Q: The target is the proteolytic subunit of the ATP-dependent Clp protease from Flavonifractor: MNFVQQIHFFGPINVSTAEMFRNMLLNAMNTQGLKGIEILMSSEGGDLNSGFTMYNYLRSFPLPTTVINMGAIESIALIPFLGAGIRRAVPNSRFLIHNFTWTFHNAPTNINRVEECSRSLSEDVERYLSIYHERTAGAQQPIDARLHLTGPAAVILNQAAFGAGILTTEDSSYPLLRQPAIYDRAFK

The starting design is a 66-residue minibinder: SPLPEGARLIPVADIPRILMAYALRQGLSPAQFSALLRSYEVFLDDDIDPDEVRARYAELYREANR

Folding the sequences together gives this model.
Amino acid sequence: MNFVQQIHFFGPINVSTAEMFRNMLLNAMNTQGLKGIEILMSSEGGDLNSGFTMYNYLRSFPLPTTVINMGAIESIALIPFLGAGIRRAVPNSRFLIHNFTWTFHNAPTNINRVEECSRSLSEDVERYLSIYHERTAGAQQPIDARLHLTGPAAVILNQAAFGAGILTTEDSSYPLLRQPAIYDRAFK
Amino acid sequence: SPLPEGARLIPVADIPRILMAYALRQGLSPAQFSALLRSYEVFLDDDIDPDEVRARYAELYREANR
């Protein structure tokens, strides 16, 4: 018997949640008869390197991948979202592109440290844009992601996300969350 | 055997029937059902003909709206 494995990811992106995501992908690869995975995702983002790591694991997955925005895909969370081959969203979901930030804690710092942080953030912006442009290539109505990573934030709703190539389909149907037996009664 | 937290298996053989039942309950038109089915076609077994599933739904829809 063949299966689709449905994976749920809700919450922040950090080392711990990226490890959990990796483990779900690895366990899926051990499922006999697996045809692919469907990821139901909502995330405010978080750690940049964890987000890029999640993207790379998802791109490495050897079977068809679908991701569904279940509410919000914000900040770095767009990167692992773009890792899936089919990208969908439910009604009233949104995407957010905004600046990356650095937090200076209450501790001494110097000009060399500030310059290092600036270069690191710039490199992360270029890495984000490299993936974004690759995955949204051929968009009918492209969005200038660089503008929103370095200037004003953009809230992107489903129609604009499809035009920009963030979504691969206009289908906004809710995913299958219910047990089959409930749905079977309609076909007696 | 236990699945990892946040994981669930959906039998591929059940997908067409589940989608038709959902769509009929929601009152989806045959065109709306076709869009829904396309989102899952990448997962279907080779012996499942999406055109037959669409035709079957159109029949169910017509009967429900007699």

How does it sit on the target?

A: Every structure and binding change here is a computed prediction, unconfirmed by measurement. The binder's strand pairs backbone to backbone with target V4, Q6 and H8. Its first helix lies against target L176, P180, Y183 and F187, and binder R17 forms a salt bridge with target D184. On the second helix, Y40 hydrogen-bonds to target E38, while V42 and F43 rest against target P64.

Q: Taking that as the reference, would P4F/I18Y disrupt binding?

A: No, it enhances predicted binding, and this mutant becomes the reference. The contacts don't explain why. In the strand, P4 touches target N27, whereas F4 finds no lasting partner. On the first helix, Y18 keeps the isoleucine's contacts with target L176 and P180 but loses Y183. Binder G6 also loses its backbone bond to target H8.

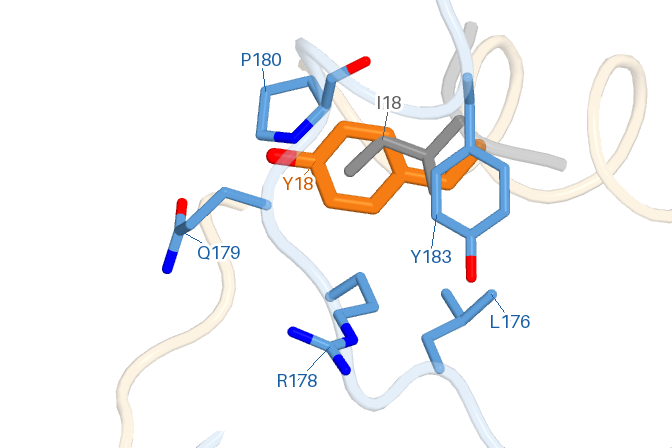
I18Y, with the old side chain gray, the new one orange, and target residues including L176, P180 and Y183 blue. In every panel, a dashed line is a polar contact in that particular model; only those that persist from model to model count as bonds in the text.

Q: In which direction does Y18R/L24K push binding?

A: Sharply downward in the prediction, so the reference stays. Both swaps add positive charge to the first helix, where Y18 lies against target L176 and P180 and L24 only grazes target A186. The mutant cannot be placed reliably, so there are no new contacts to show which swap is responsible.

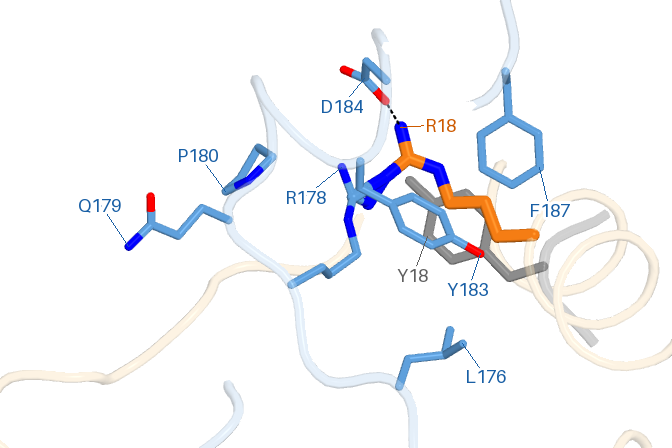
Y18R beside target L176, P180, Y183 and D184.

Q: Is M20R/V42E worse at binding than the reference?

A: No, they're predicted to be comparable, and the reference is unchanged. Binder M20 leans on target F187, a contact the arginine gives up. On the second helix, E42 keeps the valine's contact with target P64 but loses I86. Neither lost contact seems essential.

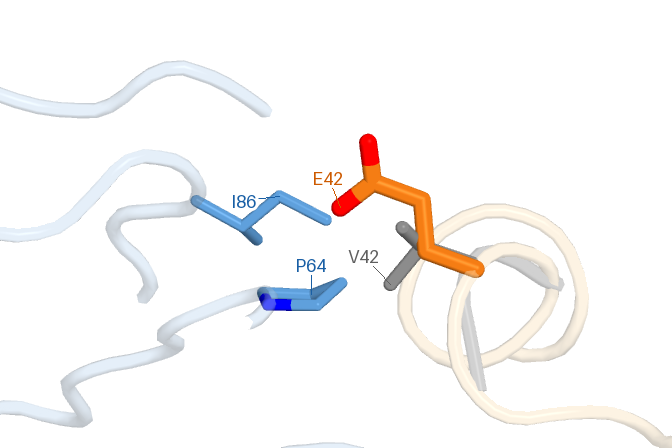
V42E beside target P64 and I86.

Q: Would R8K/Y22H disrupt binding?

A: No, modelled binding looks undisturbed, and neither swap is kept. In the strand, K8 retains the backbone pairing with target Q6 but loses the arginine's side-chain contacts with Q6, L176 and L177. On the first helix, H22 holds target Y174 as the tyrosine does, trading S173 and Y183 for P175 and L176. Binder Q26 also gains target Y174, so gains may offset losses.

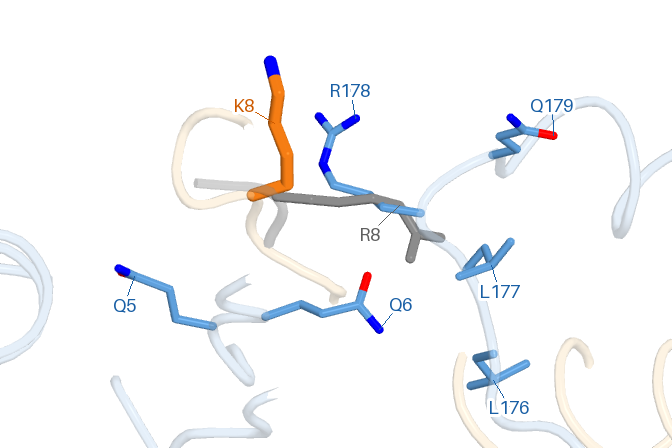
R8K among target Q5, Q6, L176 and L177.

Q: In which direction does R8A/F43L push binding?

A: Far downward, by prediction. A8 keeps its backbone bonds to target Q5 and Q6 but sheds the arginine's other contacts. Binder F43 spans target V4, G36, P64 and T66, while the smaller leucine reaches only V4. Since the R8K mutant tolerates similar losses at position 8, the missing aromatic ring is the likelier cause, though it isn't isolated.

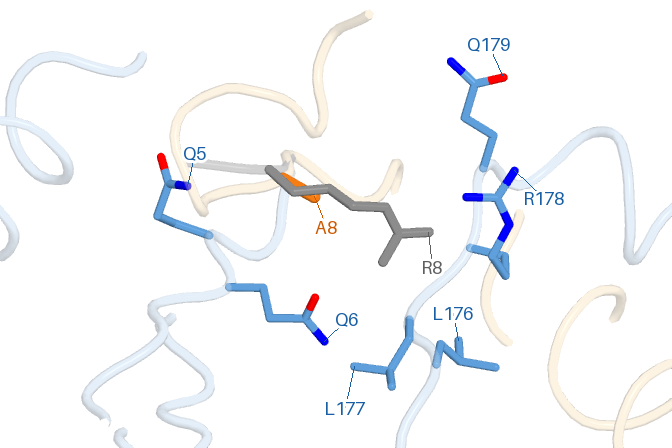
R8A with target Q5, Q6, L176 and L177.

Q: Is V42R/D45M worse at binding than the reference?

A: Yes, it's computed to be worse. R42 touches target P64 and I86 just as valine does. In the binder's loop, methionine cannot replace D45's hydrogen bond to target N2, although binder D47 picks one up. Binder S39 and F43 also lose contact with target R88 and T66, respectively. Either swap could carry the cost.

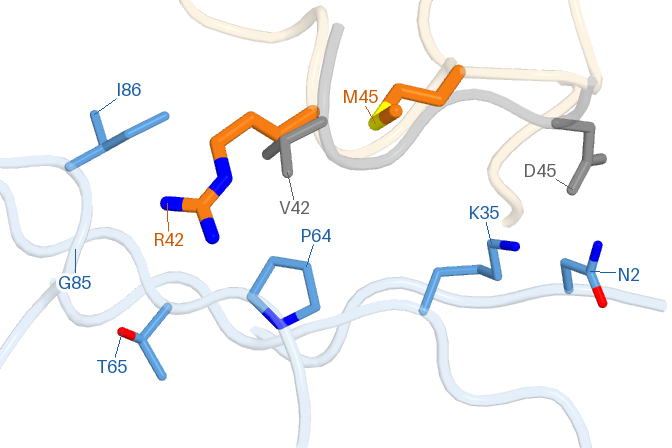
V42R and D45M with target N2, K35, P64 and I86.

Q: Would E5G/Y22S disrupt binding?

A: No, predicted binding improves, making this the reference. In the strand, E5 only brushes target H8, and G5 has no stable contact. Binder Y22 engages target S173, Y174 and Y183, whereas serine touches just L176. Meanwhile binder Q26 hydrogen-bonds to the backbone of target Y174, and binder L28 meets target S173. The smaller side chain may let these neighbours approach, though the glycine could contribute too.

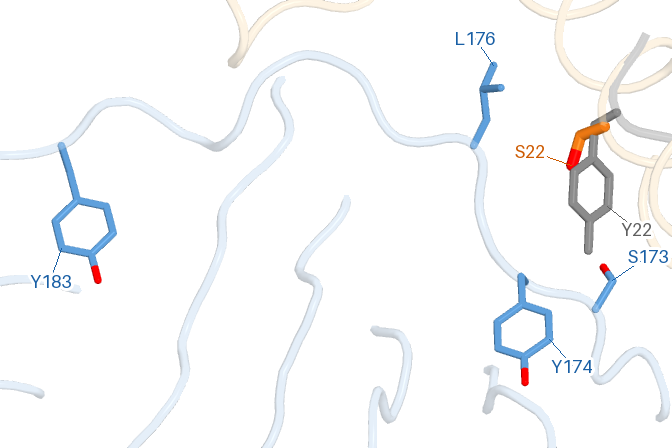
Y22S among target S173, Y174, L176 and Y183.

Q: In which direction does A35G/V42K push binding?

A: Downward, according to the prediction. Binder position 35 hardly reaches target D171 with either residue, and K42 touches target P64 as valine does. Binder L28 loses target S173, but other contacts appear, so the explanation is unclear. Glycine may loosen the second helix. Positive charge at 42 may also be unwelcome, since the arginine and lysine mutants both decline while the glutamate mutant holds level.

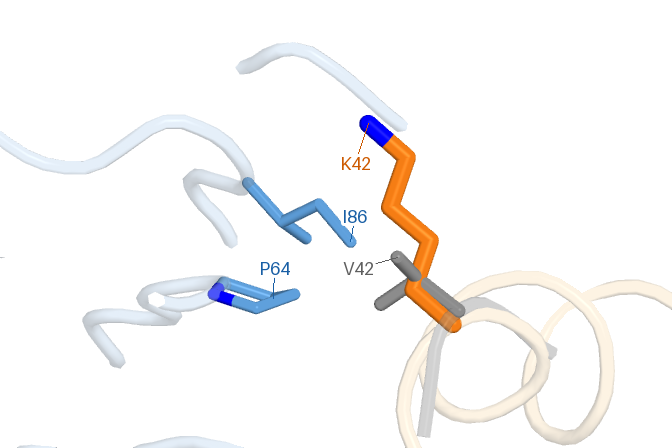
V42K next to target P64 and I86.

Q: Is Y40P/L44F worse at binding than the reference?

A: Yes, it's predicted to be far worse, with no dependable placement on the target. Binder Y40 lies against target E38 and hydrogen-bonds to both E38 and R88, while binder L44, in a loop, merely skims target K35. Proline cannot make those bonds and tends to break helices, which makes it the more plausible cause.

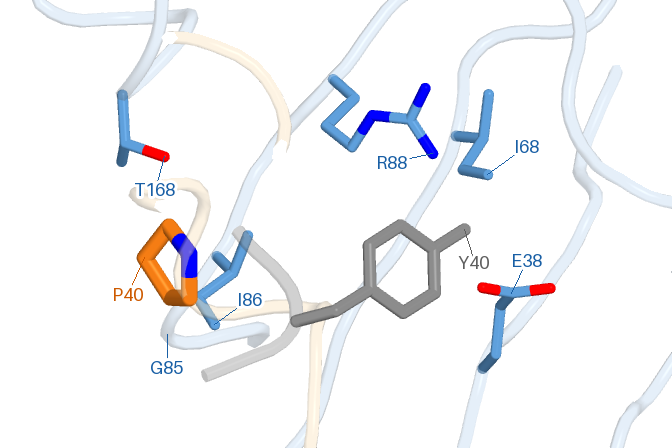
Y40P laid onto the reference's pose, near target E38, I86 and R88.

Q: Would L9Q/Y18R disrupt binding?

A: No, computed binding is about the same, and the reference stands. In the strand, Q9 keeps the leucine's contact with target F3, turns its packing against Q5 into a hydrogen bond, and loses T31. Binder R18 keeps target L176 but loses R178. Arginine is tolerable here, which suggests that the Y18R/L24K decline involves L24K or the different surrounding sequence.

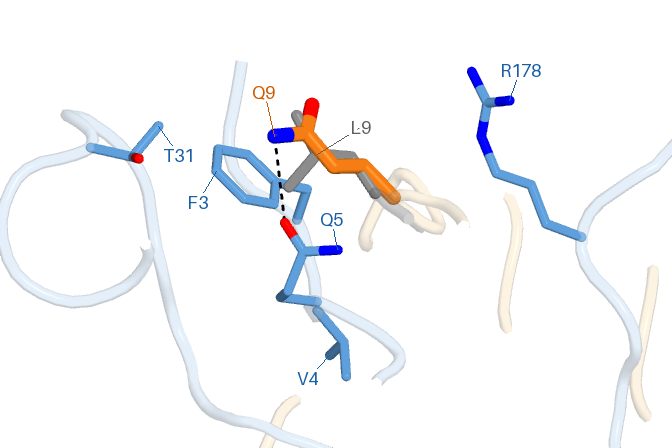
L9Q beside target F3, Q5 and T31.

Q: In which direction does F4M/Y40L push binding?

A: Steeply downward in the prediction, and the bound arrangement is uncertain. Binder F4 has no persistent contact to lose in this reference, but leucine at 40 lacks the hydroxyl for bonding to target E38 and R88. Leucine suits a helix, so this hints that the tyrosine's own chemistry matters, although F4M cannot be excluded.

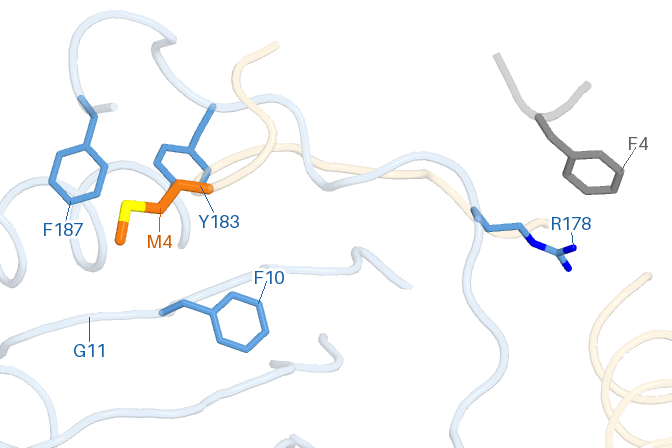
F4M laid onto the reference's pose, with target F10, G11, Y183 and F187.

Q: Is Q26Y/A35K worse at binding than the reference?

A: Yes, modelled binding is weaker. On the first helix, Y26 still touches target Y174 but loses the glutamine's hydrogen bond to its backbone, and binder L28 leaves target S173. Binder K35, replacing an alanine that scarcely makes contact, gains a salt bridge to target E170, and the binder's N-terminal end gains packing. The losses may outweigh these additions.

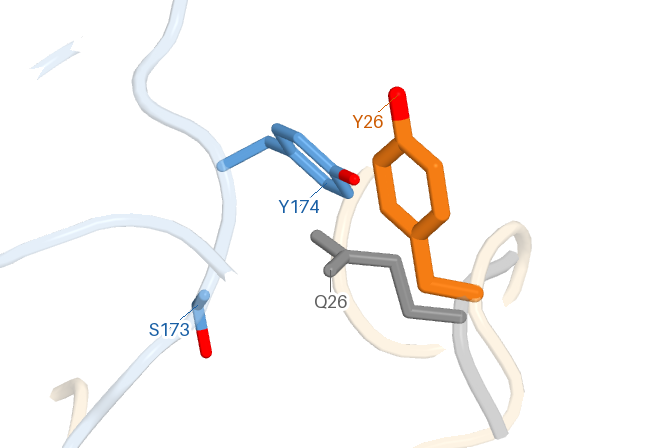
Q26Y beside target S173 and Y174.

Q: Would A7G/R8Q disrupt binding?

A: No, it's expected to enhance binding, and this mutant becomes the reference. Binder A7 only grazes target Q6, whereas G7 makes backbone hydrogen bonds with target Q5 and Q6. Binder Q8 keeps the arginine's pairing with target Q6 and adds a bond to the backbone of target R178. Binder L3 gains target F10, and binder I10 and L19 gain target L176. The strand seems better seated, though the swaps' shares can't be separated.

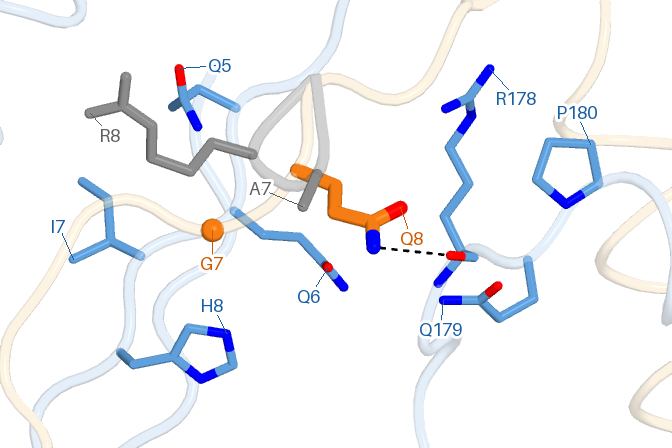
A7G and R8Q with target Q5, Q6, H8 and R178.

Q: In which direction does L19F/S39W push binding?

A: Strongly downward, with no trustworthy placement in the prediction. On the first helix, L19 rests against target L176. On the second, S39 sits just within reach of target T66, I86, R88 and T169. Both swaps add bulk, so crowding is plausible, but no new contacts are available to confirm it.

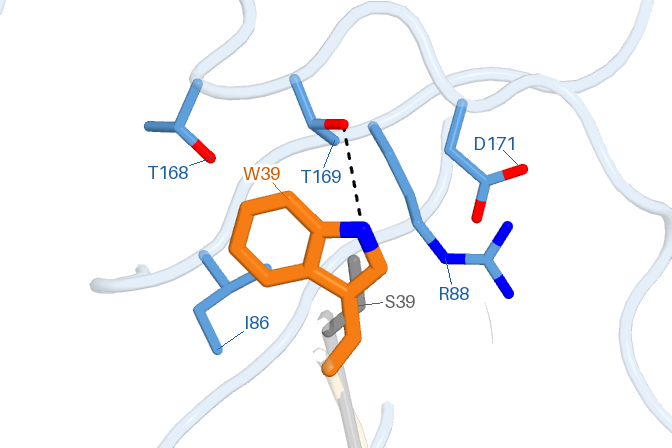
S39W among target I86, R88, T169 and D171.

Q: Is L9F/S22Y worse at binding than the reference?

A: Yes, it's predicted to be worse. Binder F9 touches target F3, Q5 and T31, just like leucine. Binder S22 makes only glancing contacts, while Y22 lies against target S173 and Y174 and bonds to the Y174 backbone. Binder Q26 then loses its hold on that residue. This mirrors E5G/Y22S and suggests that tyrosine at 22 competes with Q26, though F9 may also matter.

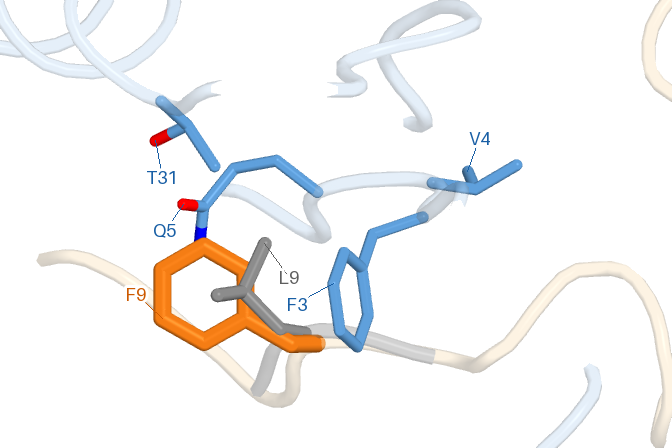
L9F alongside target F3, Q5 and T31.

Q: Would Y18V/S39L disrupt binding?

A: Yes, predicted binding is badly disrupted. Binder V18 keeps target L176 and Y183 but loses the tyrosine's contact with P180. Binder L39 presses against target R88, T169 and D171, where serine makes little contact, and binder L28 loses target S173. A bulky nonpolar group may suit that polar patch poorly, as the S39W mutant also suggests, but neither mutant isolates position 39.

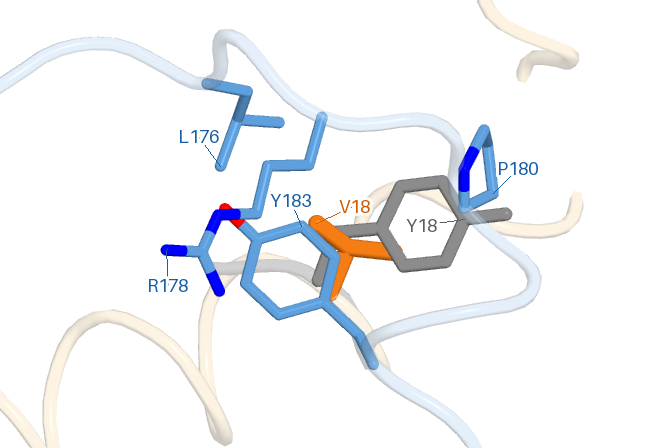
Y18V beside target L176, P180 and Y183.

Q: In which direction does F4P/Q8R push binding?

A: Downward, as computed. In this reference, binder F4 nestles among target F9, F10, G11, T17 and M20. Proline keeps only F9, T17 and M20, and neighbouring binder L3 loses its backbone pairing with target F10. Binder R8 still pairs with target Q6 and touches R178, but lacks the glutamine's bond to that backbone. Either reversion could loosen the strand.

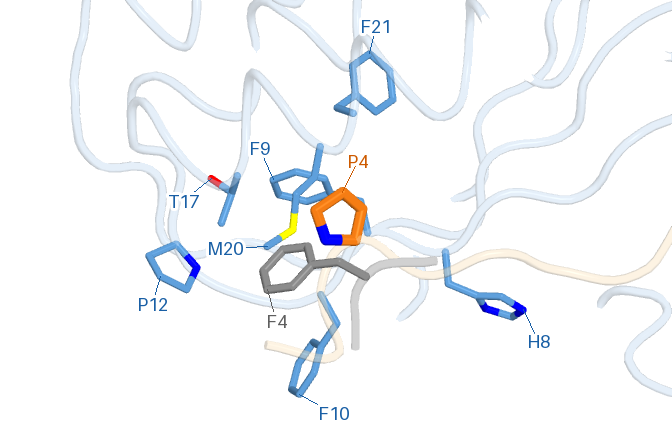
F4P among target F9, F10, T17 and M20.

Q: Is G6Q/Y40L worse at binding than the reference?

A: Yes, much worse in the prediction. In the strand, glutamine settles against target Q5, which the glycine only brushes. Binder L40 loses the hydrogen bonds to target E38 and R88 and hardly reaches E38 at all. Every mutant that replaces Y40 falls sharply, whatever its partner swap, which strongly suggests that the tyrosine is an anchor.

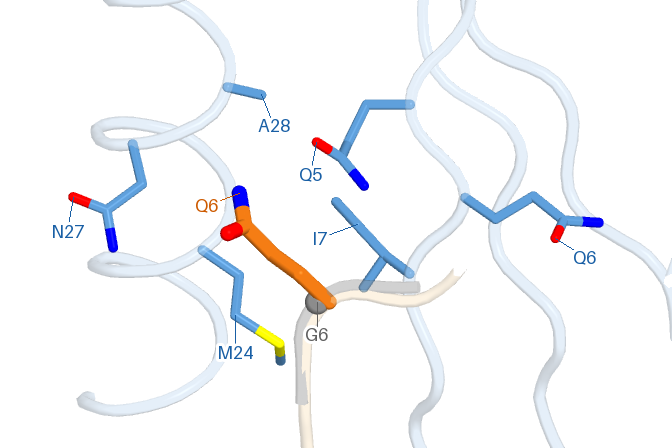
G6Q near target Q5, Q6, M24 and N27.

Q: Which design is best overall?

A: The one carrying P4F/E5G/A7G/R8Q/I18Y/Y22S. It is predicted to bind far better than the starting design, and its interface is modelled with confidence. Its sequence is: SPLFGGGQLIPVADIPRYLMASALRQGLSPAQFSALLRSYEVFLDDDIDPDEVRARYAELYREANR

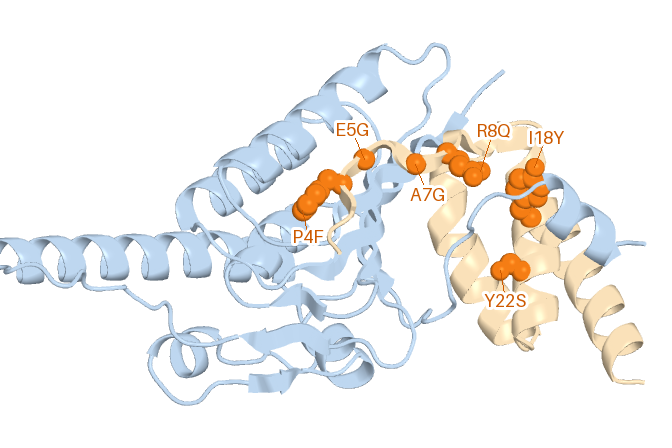
The final complex, with the target pale blue, the binder pale orange, and side chains that differ from the start as orange spheres.

Q: What does this target want from a binder?

A: The swaps come in pairs, so individual preferences are inferred. The predictions favor a strand whose backbone pairs with target V4, Q6, H8 and F10. That strand does best with phenylalanine at 4 against the patch around target F9 and M20, glycines at 5 and 7, and glutamine at 8 bonding to the backbone of target R178.

On the binder's first helix, they favor Y18 and nonpolar neighbours covering target L176, P180, Y183 and F187, with R17 paired to target D184. A small residue at 22 appears to leave Q26 free to reach target Y174. On the second helix, the clearest preference is tyrosine at 40, bridging target E38 and R88, followed by phenylalanine at 43 across target V4, G36 and P64.

The predictions argue against positive charge at binder position 42, tyrosine at 22 or 26, and above all bulk at 39 or the loss of Y40 or F43.